Interviewer: The target is the bifunctional (p)ppGpp synthase/hydrolase RelA: MKNLIRAIAFAAKKHRNQRRKDHEASPYINHPIALADLLANEASVEDERVLMAAVLHDTVEDTETTGQELAREFGKEVADIVLEVTDDKSLGKAERKRLQIEHAPHISRRAKLVKLADKICNLRDVAASPPAGWDLARRQGYFDWAKAVVDGLRGVHPGLEHIFDEAYKSRPTTD

The starting minibinder is: NNRDEEIDALLEKMVKEFVGNGKSLEDFLEALDKIADKFTFKQFLRALIRFLRLREEKRRRNR

Predicted starting complex, target first:
């Protein structure tokens, strides 16, 4: 418990000046906490390493945090999970999206759980509060890309896979 | 059971008090850390989500 609380406090500090892309520009920390809540309360995933990695999952990608800092603060197992789900920001957006699809079958079981939770929460967010300027085609494309990534994660956790399938039903068709 | 219900009531009371007094996420996490042996991951994360949601609702009302 205290390790998860410490991980949340660390992530909140690292993301303190970051906002979600939703209409309300909510604090970014709401997203990593939503992943951990989904994993624990909806999917009954109680592996502390997975919950901590979910909370920390964007710290290396979006902040000055390094994998070495995470390993020092939270241990190598947690740091390795976070690194498995961290995009290479030196690459263009289209290439990063393609690589998420390519790598999905090959990442660790624990990293698959974090990535699956991330896609579920993002679909829920896009459906409930689309980013500013996203037209129908862009929202549909995001759902299609998320499904392609999740198809590579299949077999890891039937409960999370079902939750994703339910979230995917909110894919917009017209409007 | 009665023990789980008592913990859930305590956490709900803490959520409402901290939101009502304008306390930060850091303040709420520090308070929960002092009683971390009393609750599960599920109880903790539910309380944390409720804290975040109620704080956002208060922000919207005051806007």
């Amino acid at each position: 418990m205290k390790n998860l609380i410490r991980a949340i406090a660390f992530a909140a500090k690292k993301h303190r000046n970051q906002r979600r892309k939703d209409h309300e520009a909510s604090p970014y920390i709401n997203h990593p906490i939503a992943l951990a809540d989904l994993l624990a309360n909806e999917a009954s995933v109680e592996d502390e390493r997975v919950l901590m990695a979910a909370v920390l999952h964007d710290t290396v990608e979006d902040t000055e945090t390094t994998g070495q800092e995470l390993a020092r603060e939270f241990g190598k197992e947690v740091a390795d999970i976070v690194l498995e789900v961290t995009d290479d920001k030196s690459l263009g957006k289209a290439e990063r999206k393609r690589l998420q699809i390519e790598h999905a079958p090959h990442i660790s079981r624990r990293a698959k759980l974090v990535k699956l939770a991330d896609k579920i929460c993002n679909l829920r967010d896009v459906a409930a509060s689309p980013p500013a300027g996203w037209d129908l085609a862009r929202r549909q494309g995001y759902f299609d890309w998320a499904k392609a990534v999740v198809d590579g994660l299949r077999g890891v956790h039937p409960g999370l896979e079902h939750i994703f399938d339910e979230a995917y039903k909110s894919r917009p068709t017209t409007d | 059971n009665n023990r789980d219900e008592e913990i859930d009531a305590l956490l709900e009371k803490m959520v409402k008090e901290f939101v009502g007094n304008g306390k930060s996420l850091e303040d709420f996490l520090e308070a929960l850390d002092k009683i971390a042996d009393k609750f599960t991951f599920k109880q903790f994360l539910r309380a944390l989500i409720r804290f975040l949601r109620l704080r956002e609702e208060k922000r919207r009302r005051n806007r």

Designer: Every structure and outcome here comes from computation, not from measurement.

Interviewer: Would F44H with R63H be expected to change how the binder holds the target?

Designer: Yes, it is predicted to bind far more weakly. F44, on the binder's third helix, lies against the target's M1, L4, I5 and I8, while R63 at the tail only grazes the target's E24. The mutant finds no reliable pose. A polar histidine in that greasy patch is the likelier cause, though the edits aren't separated.

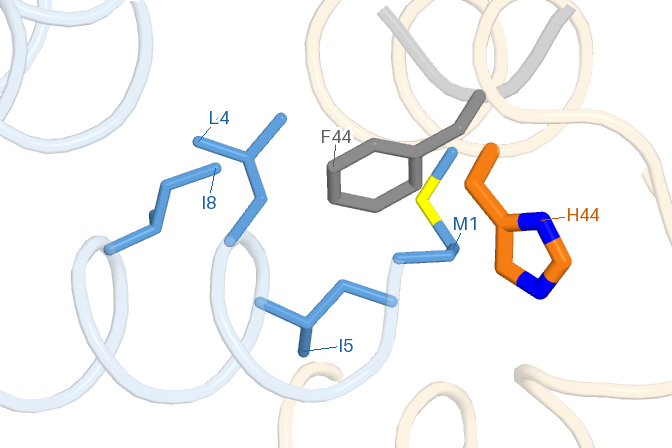
F44H beside the target's M1, L4, I5 and I8, with the old side chain gray, the new one orange and target residues blue. Throughout, dashed lines are the polar contacts of just the one model drawn; only those that persist from model to model count as bonds in the text.

Interviewer: Is L45F with L52Q likely to make the binder stickier?

Designer: Yes, likely stickier. Both sit on the third helix. L45 touches the target's A36 and D37, and phenylalanine also reaches L4, I33 and A40, plausibly filling the space better. Position 52 trades packing on the target's I33 for a hydrogen bond to N30. Either edit could be responsible. The binder's R46 loses its hydrogen bond to the target's N41, but this pair becomes the baseline.

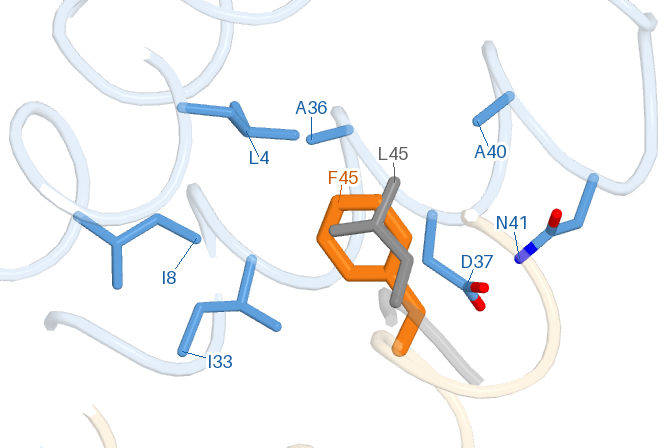
L45F among the target's L4, I33, A36, D37 and A40.

Interviewer: Is T40S likely to harm binding?

Designer: No, it is predicted to be neutral. This binder loop residue only brushes the target's M1, as threonine or serine, so the lost methyl group seems to matter little. The baseline keeps threonine.

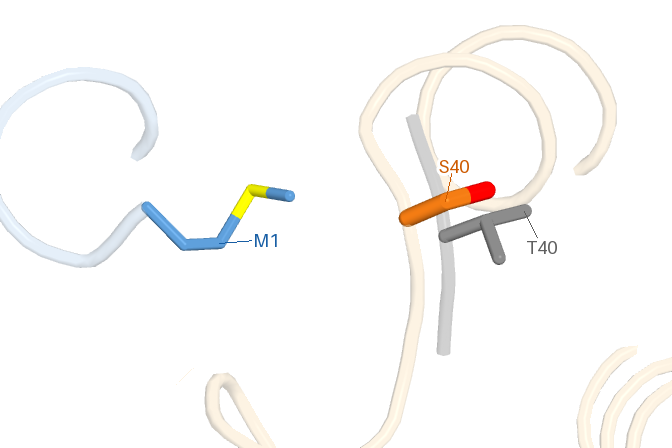
T40S near the target's M1.

Interviewer: Would L48F make any difference to predicted binding?

Designer: Yes, it comes out far weaker. Both side chains, on the third helix, meet the target's I8 and I33, while the binder's D33 loses its packing on the target's I5. The contacts hardly explain so large a drop, but the ring may be too bulky here. Leucine stays.

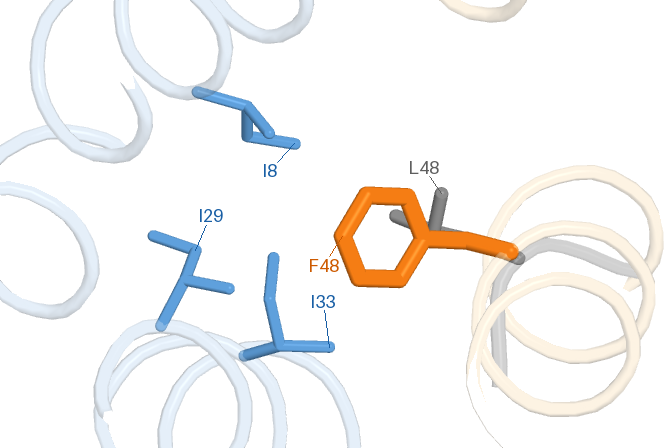
L48F beside the target's I8, I29 and I33.

Interviewer: Is E26S with L29Q likely to give a stickier binder?

Designer: No, likely much less sticky. On the binder's second helix, E26 scarcely reaches the target's K13, whereas L29 nestles against I5, I8 and A9. The mutant has no dependable docking position. I suspect the polar glutamine suits that nonpolar surface poorly, though losing the glutamate may also count.

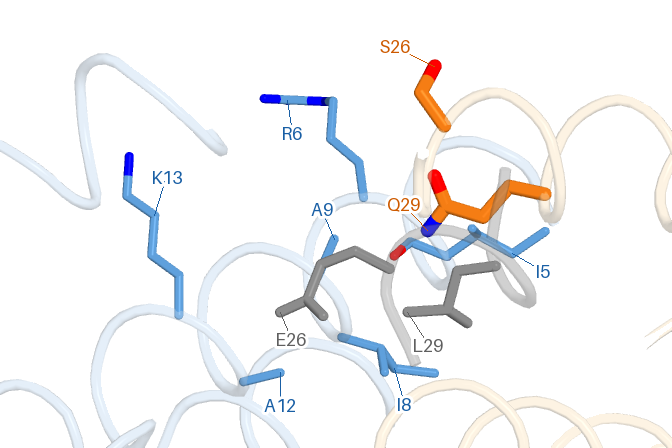
L29Q and E26S facing the target's I5, I8, A9 and K13.

Interviewer: Should we expect I49V to hurt binding?

Designer: No, it is predicted to help. On the third helix, I49 contacts the target's I33 and D37, and valine keeps only D37. Meanwhile the binder's R46 regains its hydrogen bond to the target's N41. Perhaps the shorter side chain lets the helix settle better. V49 joins the baseline.

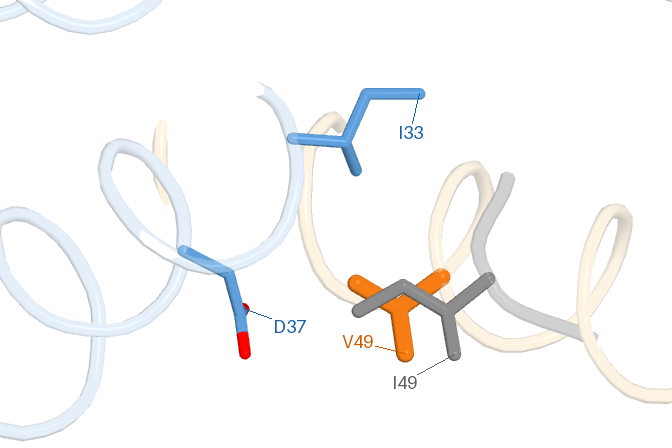
I49V next to the target's I33 and D37.

Interviewer: Would L48V with Q52L leave it binding any differently?

Designer: Yes, more weakly, by prediction. Valine at 48 keeps the target's I33 but no longer reaches I8, and the binder's F45 loses I8 too. Leucine at 52 gives up the hydrogen bond to the target's N30 and returns to I33. Looser packing, the lost bond or both could explain it, and neither edit is kept.

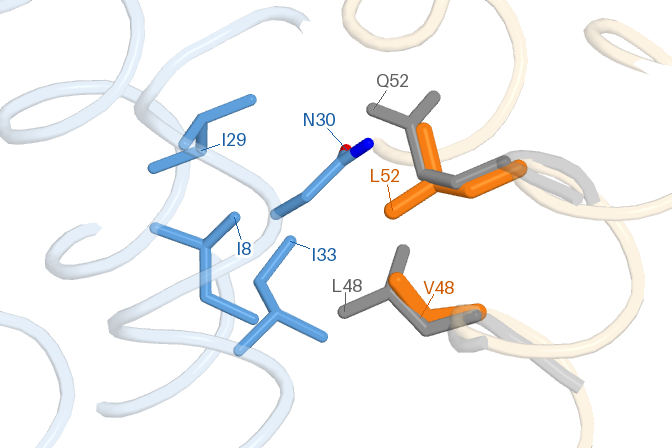
L48V and Q52L near the target's I8, N30 and I33.

Interviewer: Are L29Y and F45S together likely to make it stickier?

Designer: No, likely far less sticky. In the baseline, F45 spans the target's L4, I8, A36, D37 and V55. Serine retains only D37 and adds a hydrogen bond to N41, probably leaving a hollow. Tyrosine at 29 keeps the target's I8 and A9 but loses I5. Both edits disturb nonpolar packing, so the blame can't be divided.

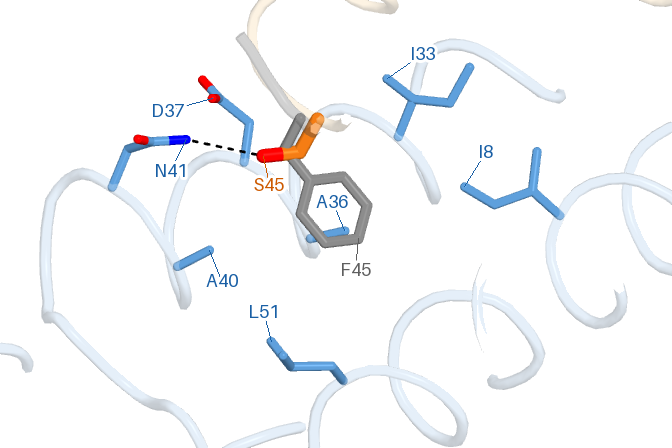
F45S amid the target's I8, A36, D37 and N41.

Interviewer: Is T40I with E56N likely to be harmful?

Designer: Yes, likely harmful. Isoleucine in the binder's loop skims the target's M1 just as threonine does. E56, late in the third helix, rests on the target's P27, whereas asparagine makes no lasting contact. These small changes don't clearly account for the result. The baseline stands.

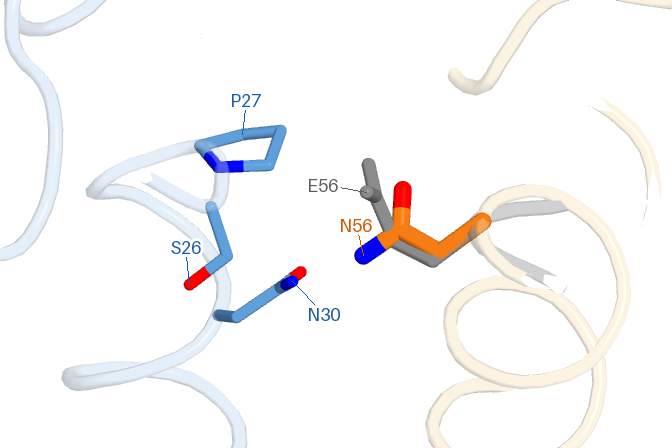
E56N near the target's S26, P27 and N30.

Interviewer: Would F41I with Q52N shift the predicted binding?

Designer: No, it is essentially the same. F41, at the start of the third helix, touches the target's M1, L4, E46, E48 and L51. Isoleucine keeps the nonpolar three and drops the glutamates. Asparagine at 52 preserves the hydrogen bond to the target's N30. Elsewhere the binder's L48 loses its packing, while its R59 bonds to the backbone of the target's E24. Gains and losses may cancel, and the pair isn't adopted.

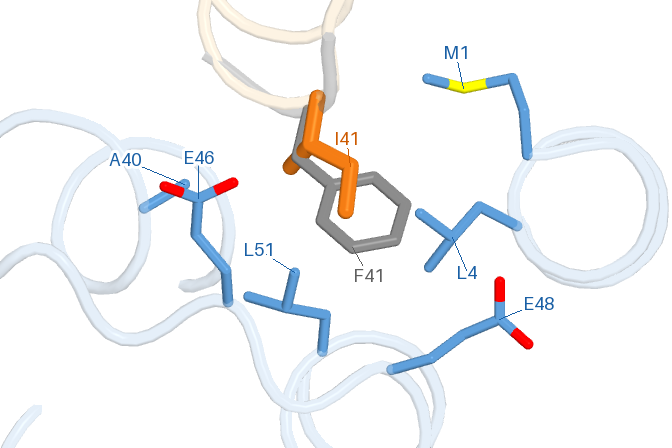
F41I beside the target's M1, L4, E46, E48 and L51.

Interviewer: Is L25V with K42R likely to add stickiness?

Designer: No, it is predicted to be much less sticky. L25, on the second helix, leans on the target's I29, while valine merely grazes A12. K42, on the third, lies along the target's A40, N41 and S44, with a backbone hydrogen bond to N41 and another bond to S44. Arginine keeps only packing on N41, and the binder's R46 loses its bond there too. Both swaps look conservative, yet preserving chemical class apparently doesn't preserve fit.

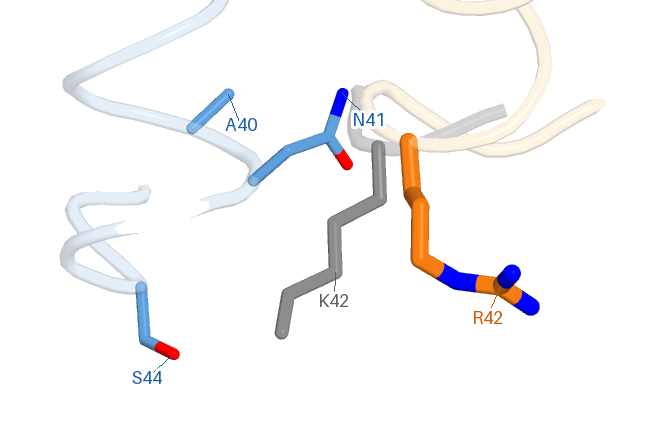
K42R by the target's A40, N41 and S44.

Interviewer: Is F44L with Q52E likely to damage binding?

Designer: No, likely neutral. Leucine at 44 keeps the target's M1 and I5 and exchanges I8 for L4, so the greasy patch stays covered. Glutamate at 52 touches the target's N30 without the hydrogen bond, which suggests that bond isn't indispensable. The baseline is unchanged.

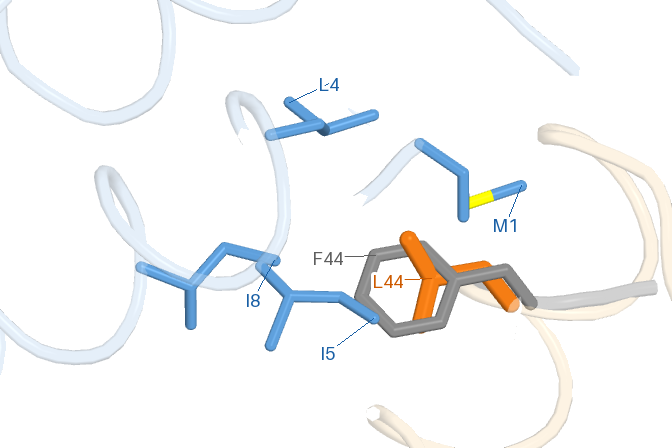
F44L against the target's M1, L4, I5 and I8.

Interviewer: Would F41R with V49I be expected to bind any differently?

Designer: No, about the same in the prediction. Arginine at 41 still lies on the target's M1 and L51 and hydrogen-bonds to the backbone of E46. Isoleucine at 49 regains the target's I33, while the binder's K42 loses the target's A40 and S44. Since valine did better at 49 earlier, the arginine might be offsetting a cost. Neither edit carries forward.

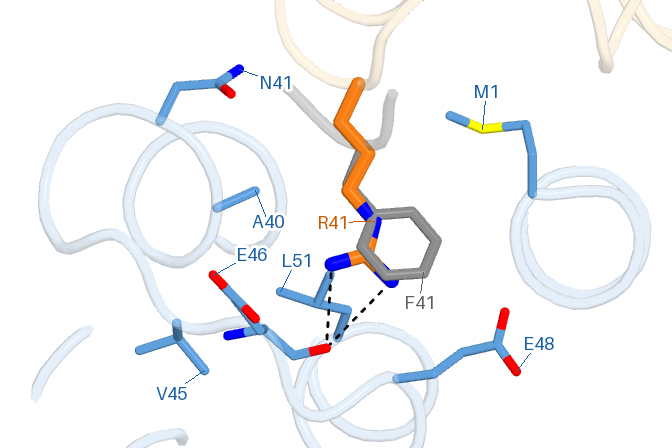
F41R near the target's M1, E46, E48 and L51.

Interviewer: Is F41Y with F44L likely to make the binder stickier?

Designer: Yes, likely stickier. Tyrosine keeps all of the phenylalanine's partners and adds a hydrogen bond to the target's E48. Leucine at 44 sits on the target's L4 and I5, giving up M1 and I8, and the binder's F39 now reaches I5 too. A ring with a polar tip seems well suited to a site where nonpolar and acidic residues meet, though neither edit appears alone. Both enter the baseline.

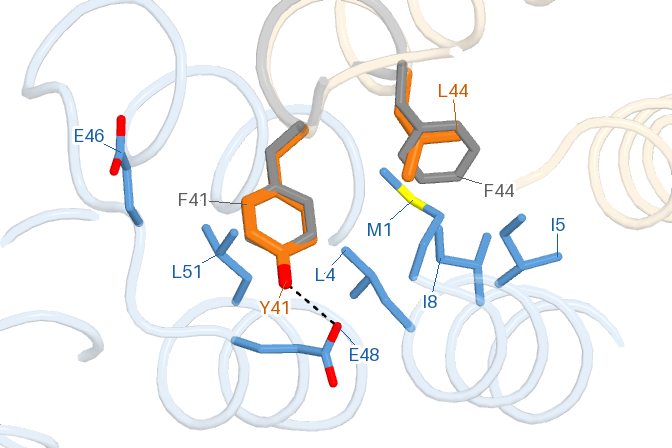
F41Y and F44L with the target's M1, L4, I5, E48 and L51.

Interviewer: Is E26Y with K42M likely to be harmful?

Designer: Yes, likely very harmful. E26 has only a glancing contact with the target's K13, while K42 hydrogen-bonds to the target's N41 and S44. No trustworthy pose emerges for the mutant. Methionine lacks lysine's charged, hydrogen-bonding tip, which may matter, but the tyrosine could contribute too. Both are discarded.

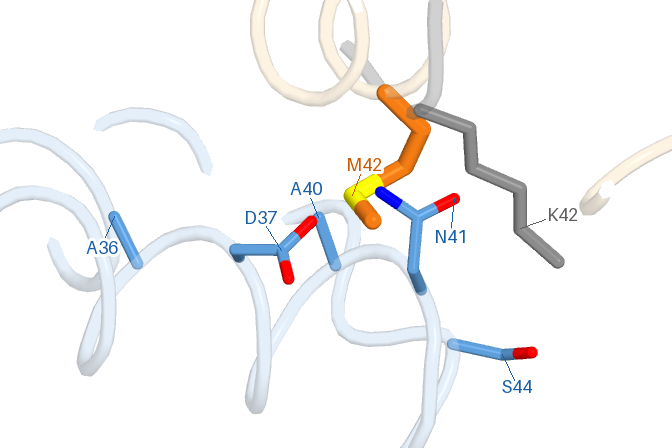
K42M, laid onto the earlier design's pose, beside the target's A40, N41 and S44.

Interviewer: Would E56R alter the predicted binding?

Designer: No, essentially not. In this baseline, the binder's E56 only skirts the target's E24 and P27, and arginine just brushes E24. Reversing the charge creates no salt bridge, probably because the position is too peripheral. Glutamate stays.

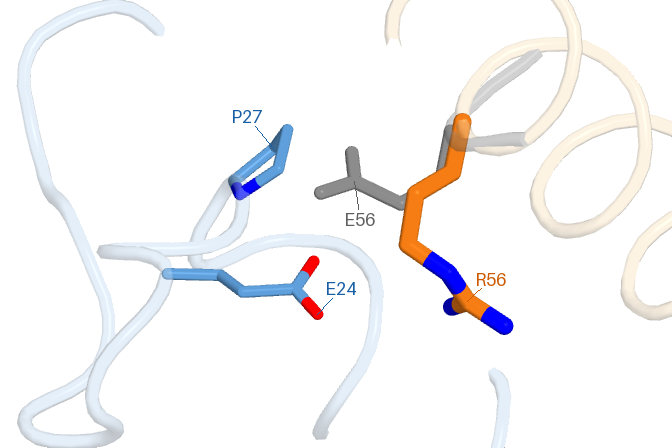
E56R near the target's E24 and P27.

Interviewer: Which design comes out best overall?

Designer: The one carrying F41Y, F44L, L45F, I49V and L52Q, which is predicted to bind far better than the start: NNRDEEIDALLEKMVKEFVGNGKSLEDFLEALDKIADKFTYKQLFRALVRFQRLREEKRRRNR

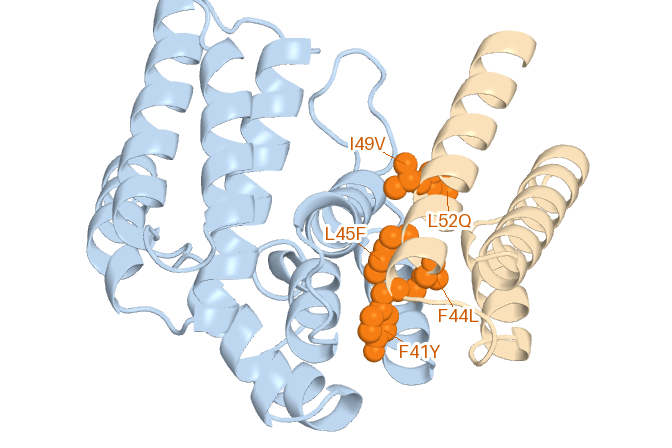
The final complex, with the target pale blue, the binder pale orange and side chains that differ from the start as orange spheres.

Interviewer: So what does this target want from a binder?

Designer: The predictions favor well-fitted nonpolar side chains over the target's L4, I5, I8 and A9 and neighboring helices. On the binder, that means leucine at 29 and 48, phenylalanine at 45, and leucine or phenylalanine at 44. Leucine at 25 covers the target's I29, and compact valine is favored at 49.

Around that core they favor polar partners: the binder's D33 in a salt bridge with the target's K2, its K42 and R46 at the target's N41, with K42 also reaching S44, and its Q52 at the target's N30. Binder position 41 accepts varied side chains, with tyrosine bonding to the target's E48 in the best design.

They disfavor extra bulk at binder position 48. With less certainty, because those edits come in pairs, they also disfavor polar residues at 29, 44 or 45, shortening L25 or L48, and replacing K42. The edits at 40 and 56, on the fringe, bring no predicted gain.